Engineer: The surface in question is a helix and its neighboring loops on glutaminase (glsA) from Synechocystis sp., and the binder meant to cover it is a nanobody of 119 residues.

The target sequence: MGIGVNSDPKVVHHQSIPKPNAMAIANYRAITTKQWQTWVEAARLQALNGKLPQYIPQLSLVDPGNFALDIGDQNGIIYEAGDTDLTFSLMSVVKPFLWLYILHHRGWQWAEQKVGDRPSHLPFNSVEQLEQDGGYPRNTMVNSGAICLAGHIPGATIEQRCENFLTWLNHTAQCQLWLDQELLASVHSLPNPRNLAIAHLLAAKGYVEDATLALETYNQLCCLSGCLKDLFKLGLMLQCPQPPLQPDTTARVKATMAKAGLYEMSEAFFRRTGFICKSGVSGLILACLPAPSPTIFACYSPPLNEEGNPVAPLALLEFLAEFTSRN

The starting nanobody: EVQLVESGGGLVQPGGSLRLSCAASGFTFSSYGMAWYRQAPGKGRELVAKIYSGGSTNYAKSVKGRFTISRDNAKNTLYLQMNSLRPEDTAVYYCATNTRTGDTWTQYWGQGTLVTVSS

Predicted starting complex, target first:
């Protein structure tokens, strides 16, 4: 899943998020309840043709009809649908927040020595891309970057490292995330030779000190779980950072999400819509939407398309993009 | 041309059973998921049951344990078995699908079949 190559090498690093080619002015509070209901019905009907991830046993057993949606800003929820008490793992949605953690505690000058901010030309889990780059991960949204950063969370043990990150994230975003022990056991029951090869290459090239510690810390971070309210608060933290988080720090995280947050479609989608997204294989999309008031889209729907992006959340974002381009 | 045609609705006593059918044509039936929706008088349309292209099913809370969705790919037919019917199940029942051509999704809905649950 998530196989693809971004062929646009001209995306360059900036402190600010690059502007899309077509920027729409959006008033999400003007969308009627009836319009939202129509879009949700259409998106959930599209999801009938999605599939659960078959290589992750715990995720393959969830109810494919699960659905939860919040869209809102710092002034409150604009629209809410589905069962907001459903719980889910973050999986790859944790990666922006791992990046945020490292940038906040270590700073950009240190962080850039360990991981880049360029798109990958090969799949998100590619050992070949990492080899071509001499062990220097392309960005934090691919597995090599995330494993590298997980290896730099302080702690004497894997559990202490995960607890340090979890405690910080829950406090800073006012979330109630937890480590899903059953999902972690499911992850441990599977061979993952690509991630193992990545971790060993990082260690061999000096980007992490301990391959096992880095990989297992990464595995635990991916199994952090919560509900829609937690996901929305994570988005609010990115859009409306509070001290001691610096706005420049969250801006850097969003810039990486715009380049790499939706697998191979990331740059094209951002250029067309201005939406800054991160997807996860549990069925999540978290998005920062352009608007006069910073706006968050948080959606859970397990069925995935062939690229590994959730069908219903992506359909909703497409409907929003079409609506804003017409107005 | 995609067509979805529901049948099997009628008047039934509370506690009774009905089986709805949806005959599908004009698309590769086995490749797409299908759903049943219903709309009671004066109410919005609501999901009843889904069957995904991979075979998994999902039900609204109000019908779980009483209704069963199934399909026969050889006959291009979707079914809804409704048991232990209640007056609040009274509605027009629709089958639906969403197919993709290129990058375009198109919704298809049947004409509906009326189910009345009354003494």
């Amino acid at each position: 899943m998530g196989i693809g190559v971004n062929s646009d090498p001209k995306v360059v690093h900036h402190q600010s998020i690059p502007k899309p080619n077509a920027m729409a002015i959006a008033n999400y509070r003007a969308i009627t309840t009836k319009q939202w209901q129509t879009w949700v019905e259409a998106a959930r009907l599209q999801a009938l043709n999605g599939k659960l991830p078959q290589y992750i046993p715990q995720l393959s057993l969830v109810d494919p009809g699960n659905f939860a949606l919040d869209i809102g800003d710092q002034n409150g929820i604009i629209y809410e649908a589905g069962d907001t008490d459903l719980t889910f793992s973050l999986m790859s949605v944790v990666k922006p927040f791992l990046w945020l953690y490292i940038l906040h505690h270590r700073g950009w000058q240190w962080a850039e020595q360990k991981v880049g901010d360029r798109p990958s030309h090969l799949p998100f889990n590619s050992v070949e891309q990492l080899e071509q780059d001499g062990g220097y991960p392309r960005n934090t949204m691919v597995n090599s970057g995330a494993i590298c950063l997980a290896g730099h969370i302080p702690g004497a043990t894997i559990e202490q490292r995960c607890e340090n990150f979890l405690t910080w994230l829950n406090h800073t975003a006012q979330c109630q995330l937890w480590l899903d022990q059953e999902l972690l056991a499911s992850v441990h029951s599977l061979p993952n030779p690509r991630n193992l090869a990545i971790a060993h290459l990082l260690a061999a090239k000096g980007y992490v000190e301990d391959a096992t510690l880095a990989l297992e810390t990464y595995n635990q971070l991916c199994c952090l779980s919560g509900c829609l309210k937690d996901l929305f608060k994570l988005g609010l933290m990115l859009q409306c950072p509070q001290p001691p988080l610096q706005p420049d720090t969250t801006a850097r995280v969003k810039a990486t999400m715009a380049k790499a947050g939706l697998y191979e479609m990331s740059e094209a989608f951002f250029r067309r819509t201005g939406f800054i997204c991160k997807s996860g294989v549990s069925g999540l999309i978290l998005a920062c939407l352009p608007a006069p008031s910073p706006t968050i889209f948080a959606c859970y729907s397990p069925p995935l398309n062939e690229e590994g992006n959730p069908v219903a959340p992506l359909a909703l974002l497409e409907f929003l993009a079409e609506f804003t381009s017409r107005n | 041309e995609v067509q979805l045609v529901e049948s099997g609705g009628g008047l039934v006593q509370p506690g009774g059973s009905l089986r709805l059918s949806c005959a599908a044509s004009g698309f590769t039936f086995s490749s797409y998921g299908m759903a049943w929706y219903r709309q009671a008088p004066g109410k919005g349309r609501e999901l009843v049951a889904k069957i995904y292209s991979g075979g998994s099913t999902n039900y609204a809370k109000s019908v779980k344990g009483r209704f069963t969705i199934s399909r026969d790919n050889a006959k291009n037919t979707l079914y809804l078995q409704m048991n232990s019917l209640r007056p609040e199940d009274t509605a027009v029942y629709y089958c639906a699908t969403n197919t993709r051509t290129g990058d375009t999704w198109t919704q298809y809905w049947g004409q509906g079949t009326l189910v009345t649950v009354s003494s």

How should I read the comparisons?

Analyst: Every structure and binding outcome here is a computer prediction, with nothing measured. Each variant is compared with the baseline, the best design up to that point. Residues are numbered sequentially along each chain, without an antibody numbering scheme.

Engineer: What does K50W do, in CDR2?

Analyst: Lys50 has no contacts to describe, because the starting design has no reliable placement on the target. Tryptophan is predicted to diminish binding, so the baseline stands. The placement remains uncertain, leaving no structural explanation.

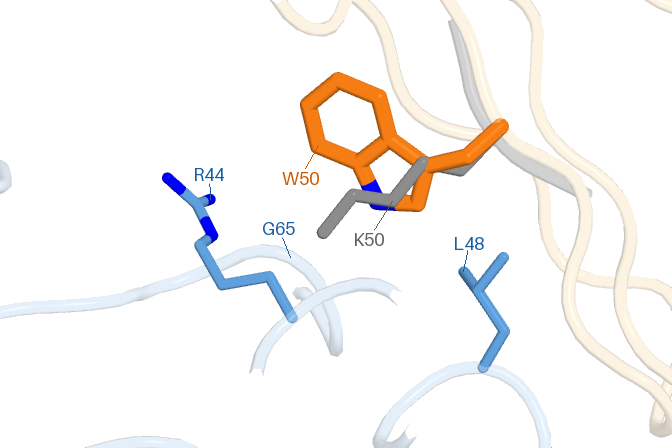
K50W near target Arg44, Leu48 and Gly65, with the old side chain gray, the new one orange and target residues blue. Each close-up shows one of several predicted models, with close polar atoms joined by dashes; the text follows the consensus of the predictions, so the two can differ.

Engineer: And K50Q, at the same lysine?

Analyst: This variant is predicted to bind far more tightly and becomes the baseline. The nanobody now takes a well-defined position, with Gln50 against the target's Leu48. A neutral, medium-sized side chain probably suits that hydrophobic neighbor better than a charge or a bulky ring.

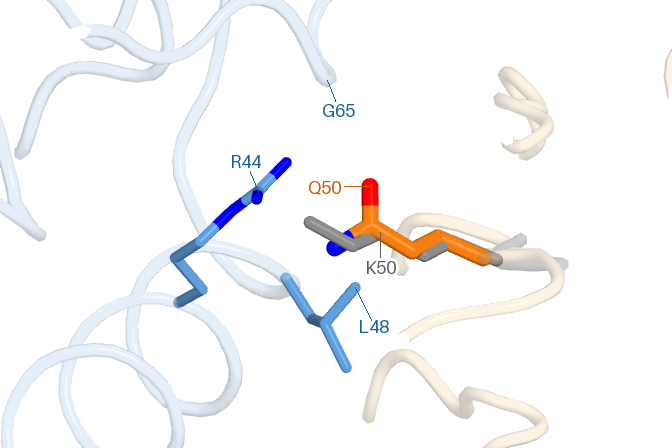
K50Q with target Arg44, Leu48 and Gly65.

Engineer: What about W105L, in CDR3?

Analyst: Trp105 lies against Gln46 and Asn49 on the target helix. Leucine is predicted to destabilize the complex, so tryptophan stays. Leu105 only grazes Gln46, and the binder's Tyr52 loses contact with target Pro303. The reduced packing may account for the drop.

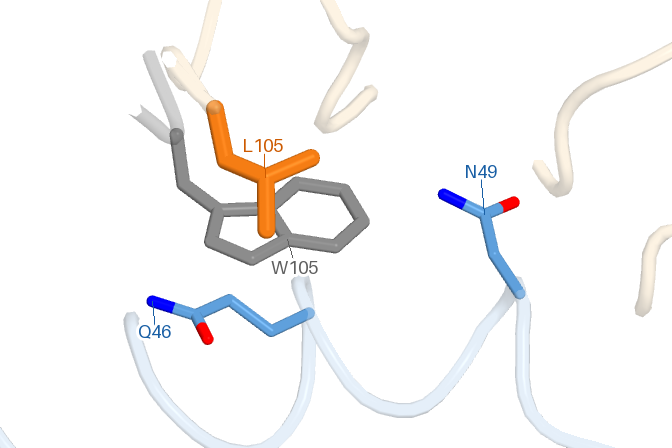
W105L with target Gln46 and Asn49.

Engineer: Staying in CDR3, how does N98M fare?

Analyst: Asn98 rests on the target's Leu45 and Gln46, and its backbone hydrogen-bonds to target Asn49. The methionine variant is predicted to bind more weakly and is set aside. Met98 keeps those contacts and reaches target Ala42, while the binder's Tyr52 gains a hydrogen bond to the backbone of target Gly65. However, the binder's Gln107 comes off Leu45, so the longer side chain may crowd its neighbors.

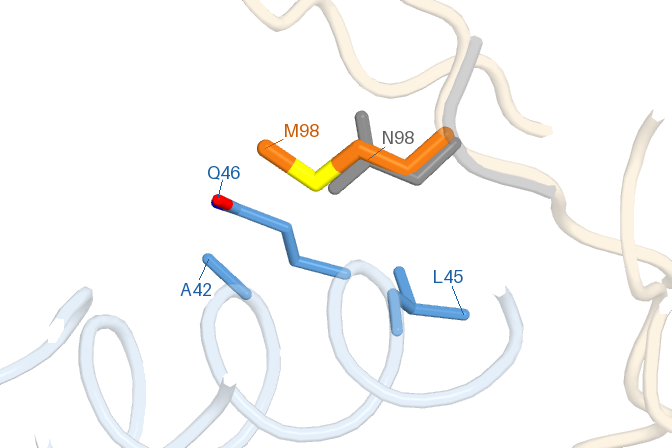
N98M with target Ala42, Leu45 and Gln46.

Engineer: What if that asparagine on Leu45 and Gln46 becomes serine, N98S?

Analyst: The mutation is predicted to boost binding greatly, and it joins K50Q in the baseline. Ser98 still touches both residues, though its backbone bond to Asn49 is gone. Elsewhere on the binder, Tyr52 bonds to the backbone of target Gly65, Ser53 meets target Asn49, and Gln107 meets target Ala42. A smaller residue plausibly lets the surrounding loops settle closer.

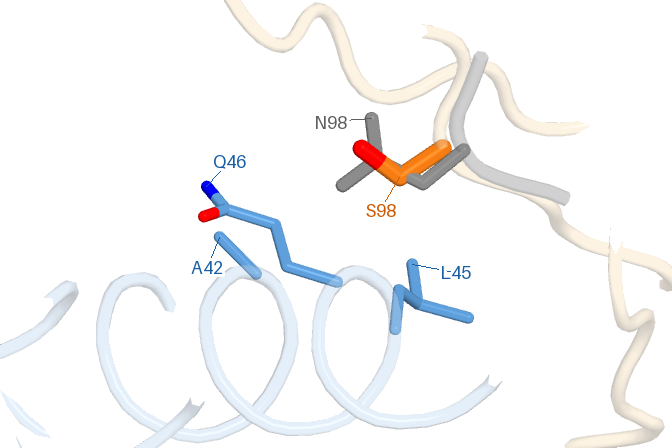
N98S with target Ala42, Leu45 and Gln46.

Engineer: Back in CDR2, what happens with Y52K?

Analyst: Tyr52 contacts the target's Leu48, Pro64 and Pro303 and hydrogen-bonds to the backbones of Pro64 and Gly65. Lysine is predicted to destabilize the complex severely and is not kept. It still touches Pro64 and bonds to the target backbone at Leu48 and Gly50, but the binder's Ser53 loses its backbone bond to Leu48 and its contact with Asn49. New contacts elsewhere, including a salt bridge from binder Lys61 to target Asp83, apparently cannot make up for those losses and the missing ring.

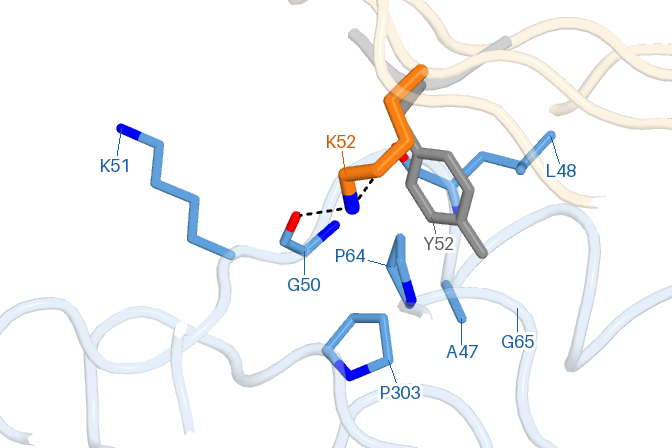
Y52K among target Leu48, Gly50, Pro64, Gly65 and Pro303.

Engineer: And N58T, further along that loop?

Analyst: Asn58 sits against the target's Gly65. Threonine is predicted to leave binding about the same, so the baseline holds. It adds contact with target Pro64, and the Lys61 salt bridge to target Asp83 appears again, with no evident net benefit.

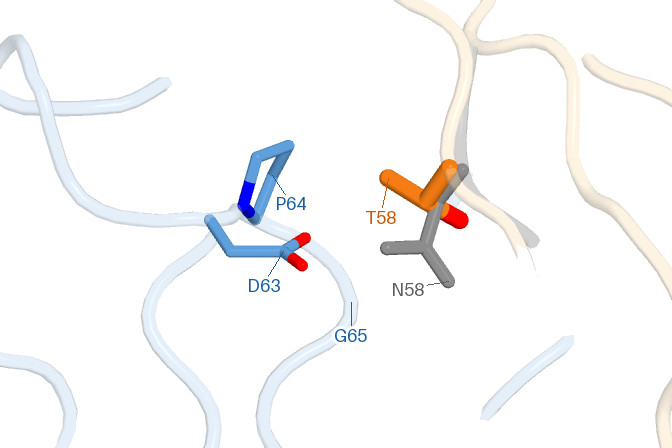
N58T with target Asp63, Pro64 and Gly65.

Engineer: How does S98T compare?

Analyst: Ser98 lies on the target's Leu45 and Gln46. Threonine is predicted to diminish binding, so serine remains. Thr98 keeps Leu45 and recovers the backbone bond to target Asn49, and the same salt bridge forms. Yet it loses Gln46, and the binder's Ser53 and Trp105 both leave Asn49. Even one extra methyl group seems to disturb the fit.

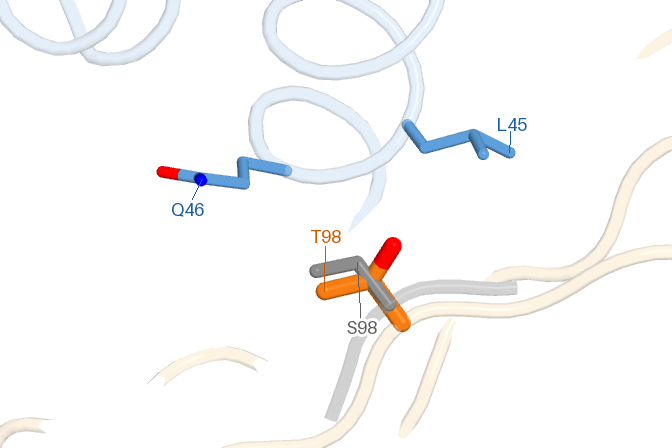
S98T with target Leu45 and Gln46.

Engineer: And S98H, replacing the same serine?

Analyst: That variant is predicted to bind far more weakly and is dropped. His98 keeps serine's contacts and adds hydrogen bonds to the target's Ala42, Gln46 and Asn49, with further packing gained elsewhere. But the binder's Gln107 loses target Ala42 and Leu45, and its Ser53 loses Asn49. The ring likely wedges its neighbors away, at a cost the new bonds do not repay.

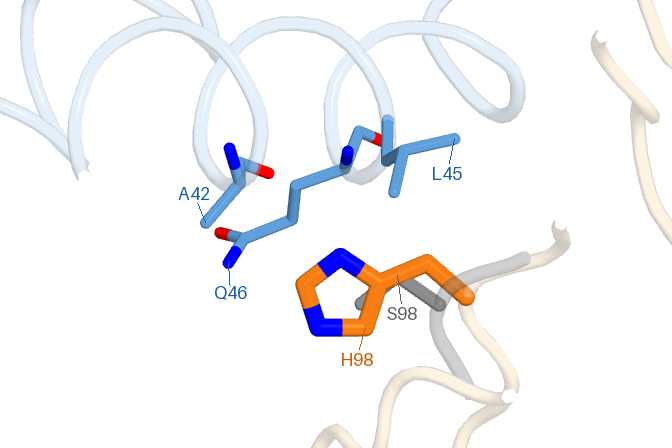
S98H with target Ala42, Leu45 and Gln46.

Engineer: What does N58S do?

Analyst: It replaces the asparagine resting on target Gly65. The mutation is predicted to stabilize the complex and is carried forward with K50Q and N98S. Ser58 hydrogen-bonds to the target's Asp63, whose carboxylate is a good partner for a hydroxyl. Threonine has a hydroxyl too but shows no such bond, perhaps because its branching restricts the orientation.

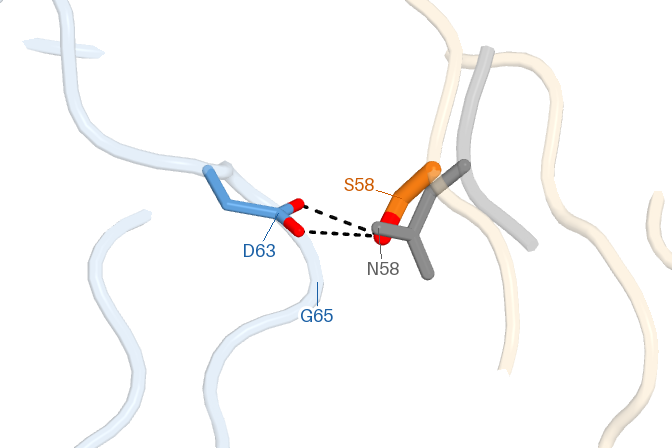
N58S with target Asp63 and Gly65.

Engineer: On that baseline, what about Y52L?

Analyst: Tyr52 now touches target Ala47 as well as Leu48, Pro64 and Pro303, and still bonds to the backbones of Pro64 and Gly65. Leucine is predicted to diminish binding slightly, so tyrosine is retained. Leu52 gives up Ala47 and the hydrogen bonds, and some contacts shift elsewhere, but it keeps Leu48 and both prolines. Set beside lysine, this suggests that hydrophobic packing supplies most of the position's value.

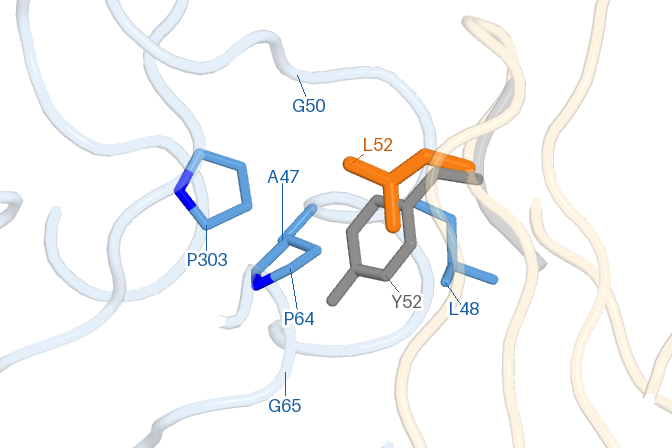
Y52L among target Ala47, Leu48, Pro64, Gly65 and Pro303.

Engineer: What comes of A96E, at the base of CDR3?

Analyst: Ala96 sits against the target's Leu45. Glutamate is predicted to destabilize the complex greatly, and the baseline is unchanged. The nanobody can no longer be placed reliably, so its contacts are unknown. A longer, charged side chain probably fits poorly against that leucine.

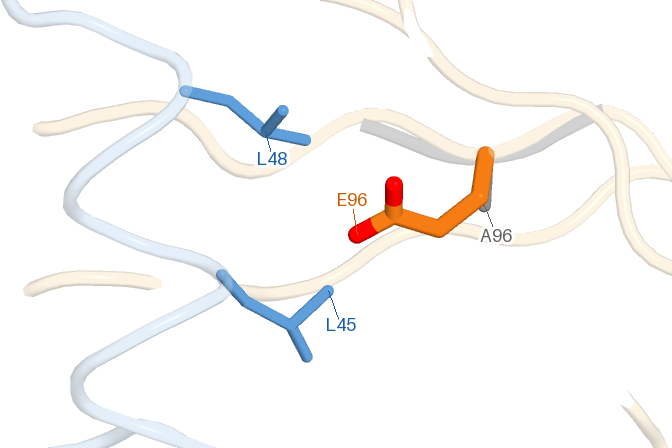
A96E with target Leu45 and Leu48, the old binder superimposed on the new pose.

Engineer: And G33L, in CDR1?

Analyst: Gly33 hydrogen-bonds through its backbone to the target's Asn49. With leucine, the nanobody is predicted to bind far more weakly, so glycine stays. Again no dependable arrangement emerges. There may be no room for leucine where the backbone comes so close to the helix.

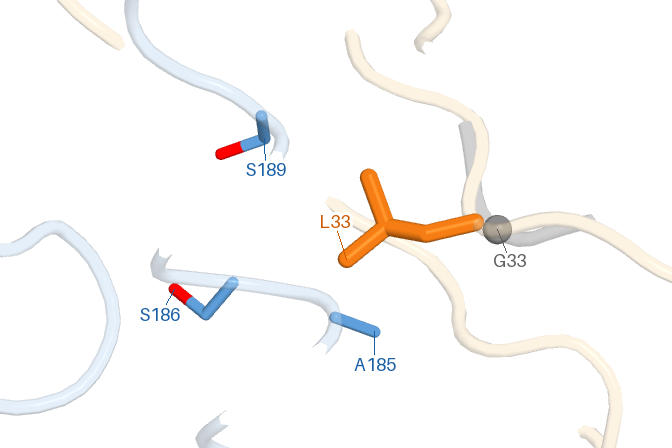
G33L with target Ala185, Ser186 and Ser189, the old binder superimposed on the new pose.

Engineer: How does W105N turn out?

Analyst: Trp105 covers the target's Gln46 and Asn49. Asparagine is predicted to leave binding essentially unchanged, and the baseline keeps tryptophan. Asn105 touches only Gln46, while at target Asn49 the binder's Ser98 gains a backbone bond and its Ser53 loses contact. A polar side chain may suit this polar spot better than leucine, though the two mutations are made on different baselines.

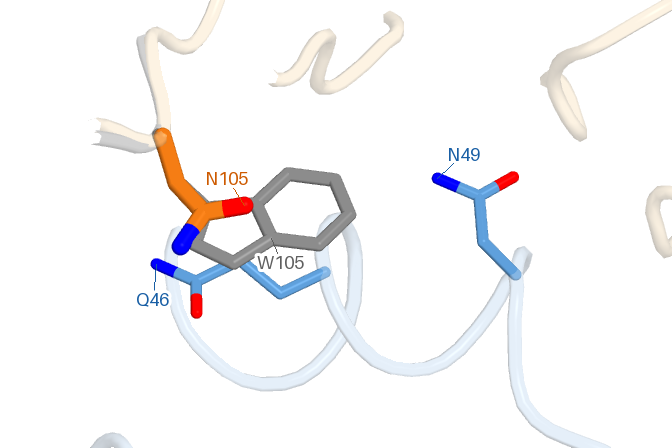
W105N with target Gln46 and Asn49.

Engineer: Which design comes out best overall?

Analyst: The one carrying K50Q, N58S and N98S. It is predicted to bind far more tightly than the start, with a confidently modelled interface.

Its sequence: EVQLVESGGGLVQPGGSLRLSCAASGFTFSSYGMAWYRQAPGKGRELVAQIYSGGSTSYAKSVKGRFTISRDNAKNTLYLQMNSLRPEDTAVYYCATSTRTGDTWTQYWGQGTLVTVSS

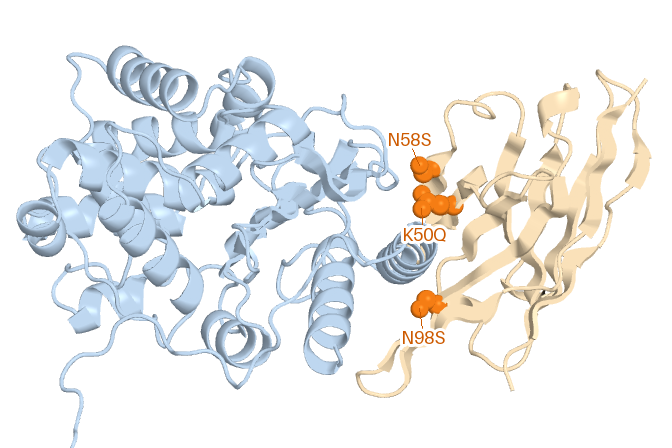
The whole final complex, with the target pale blue, the binder pale orange and side chains that differ from the start as orange spheres.

Engineer: So what does this target want from a binder?

Analyst: The predictions favor a close fit around the helix, especially the target's Leu45 and Leu48. The binder's Ala96, Ser98, Gln107 and Trp109 gather on Leu45, while its Gln50, Tyr52 and Ser53 backbone engage Leu48. At the target's Glu41, framework Arg45 forms a salt bridge, with Tyr37 and Trp109 alongside, although no variant tests those three.

On the binder, they favor neutral glutamine at 50, a hydrophobic side chain at 52, preferably tyrosine, and serine at 58 to pair with target Asp63. Small residues do best at 33, 96 and 98, while 105 accepts tryptophan or asparagine. They weigh against lysine at 50 or 52, tryptophan at 50, glutamate at 96, leucine at 33 or 105, and added bulk at 98, even when it brings extra contacts.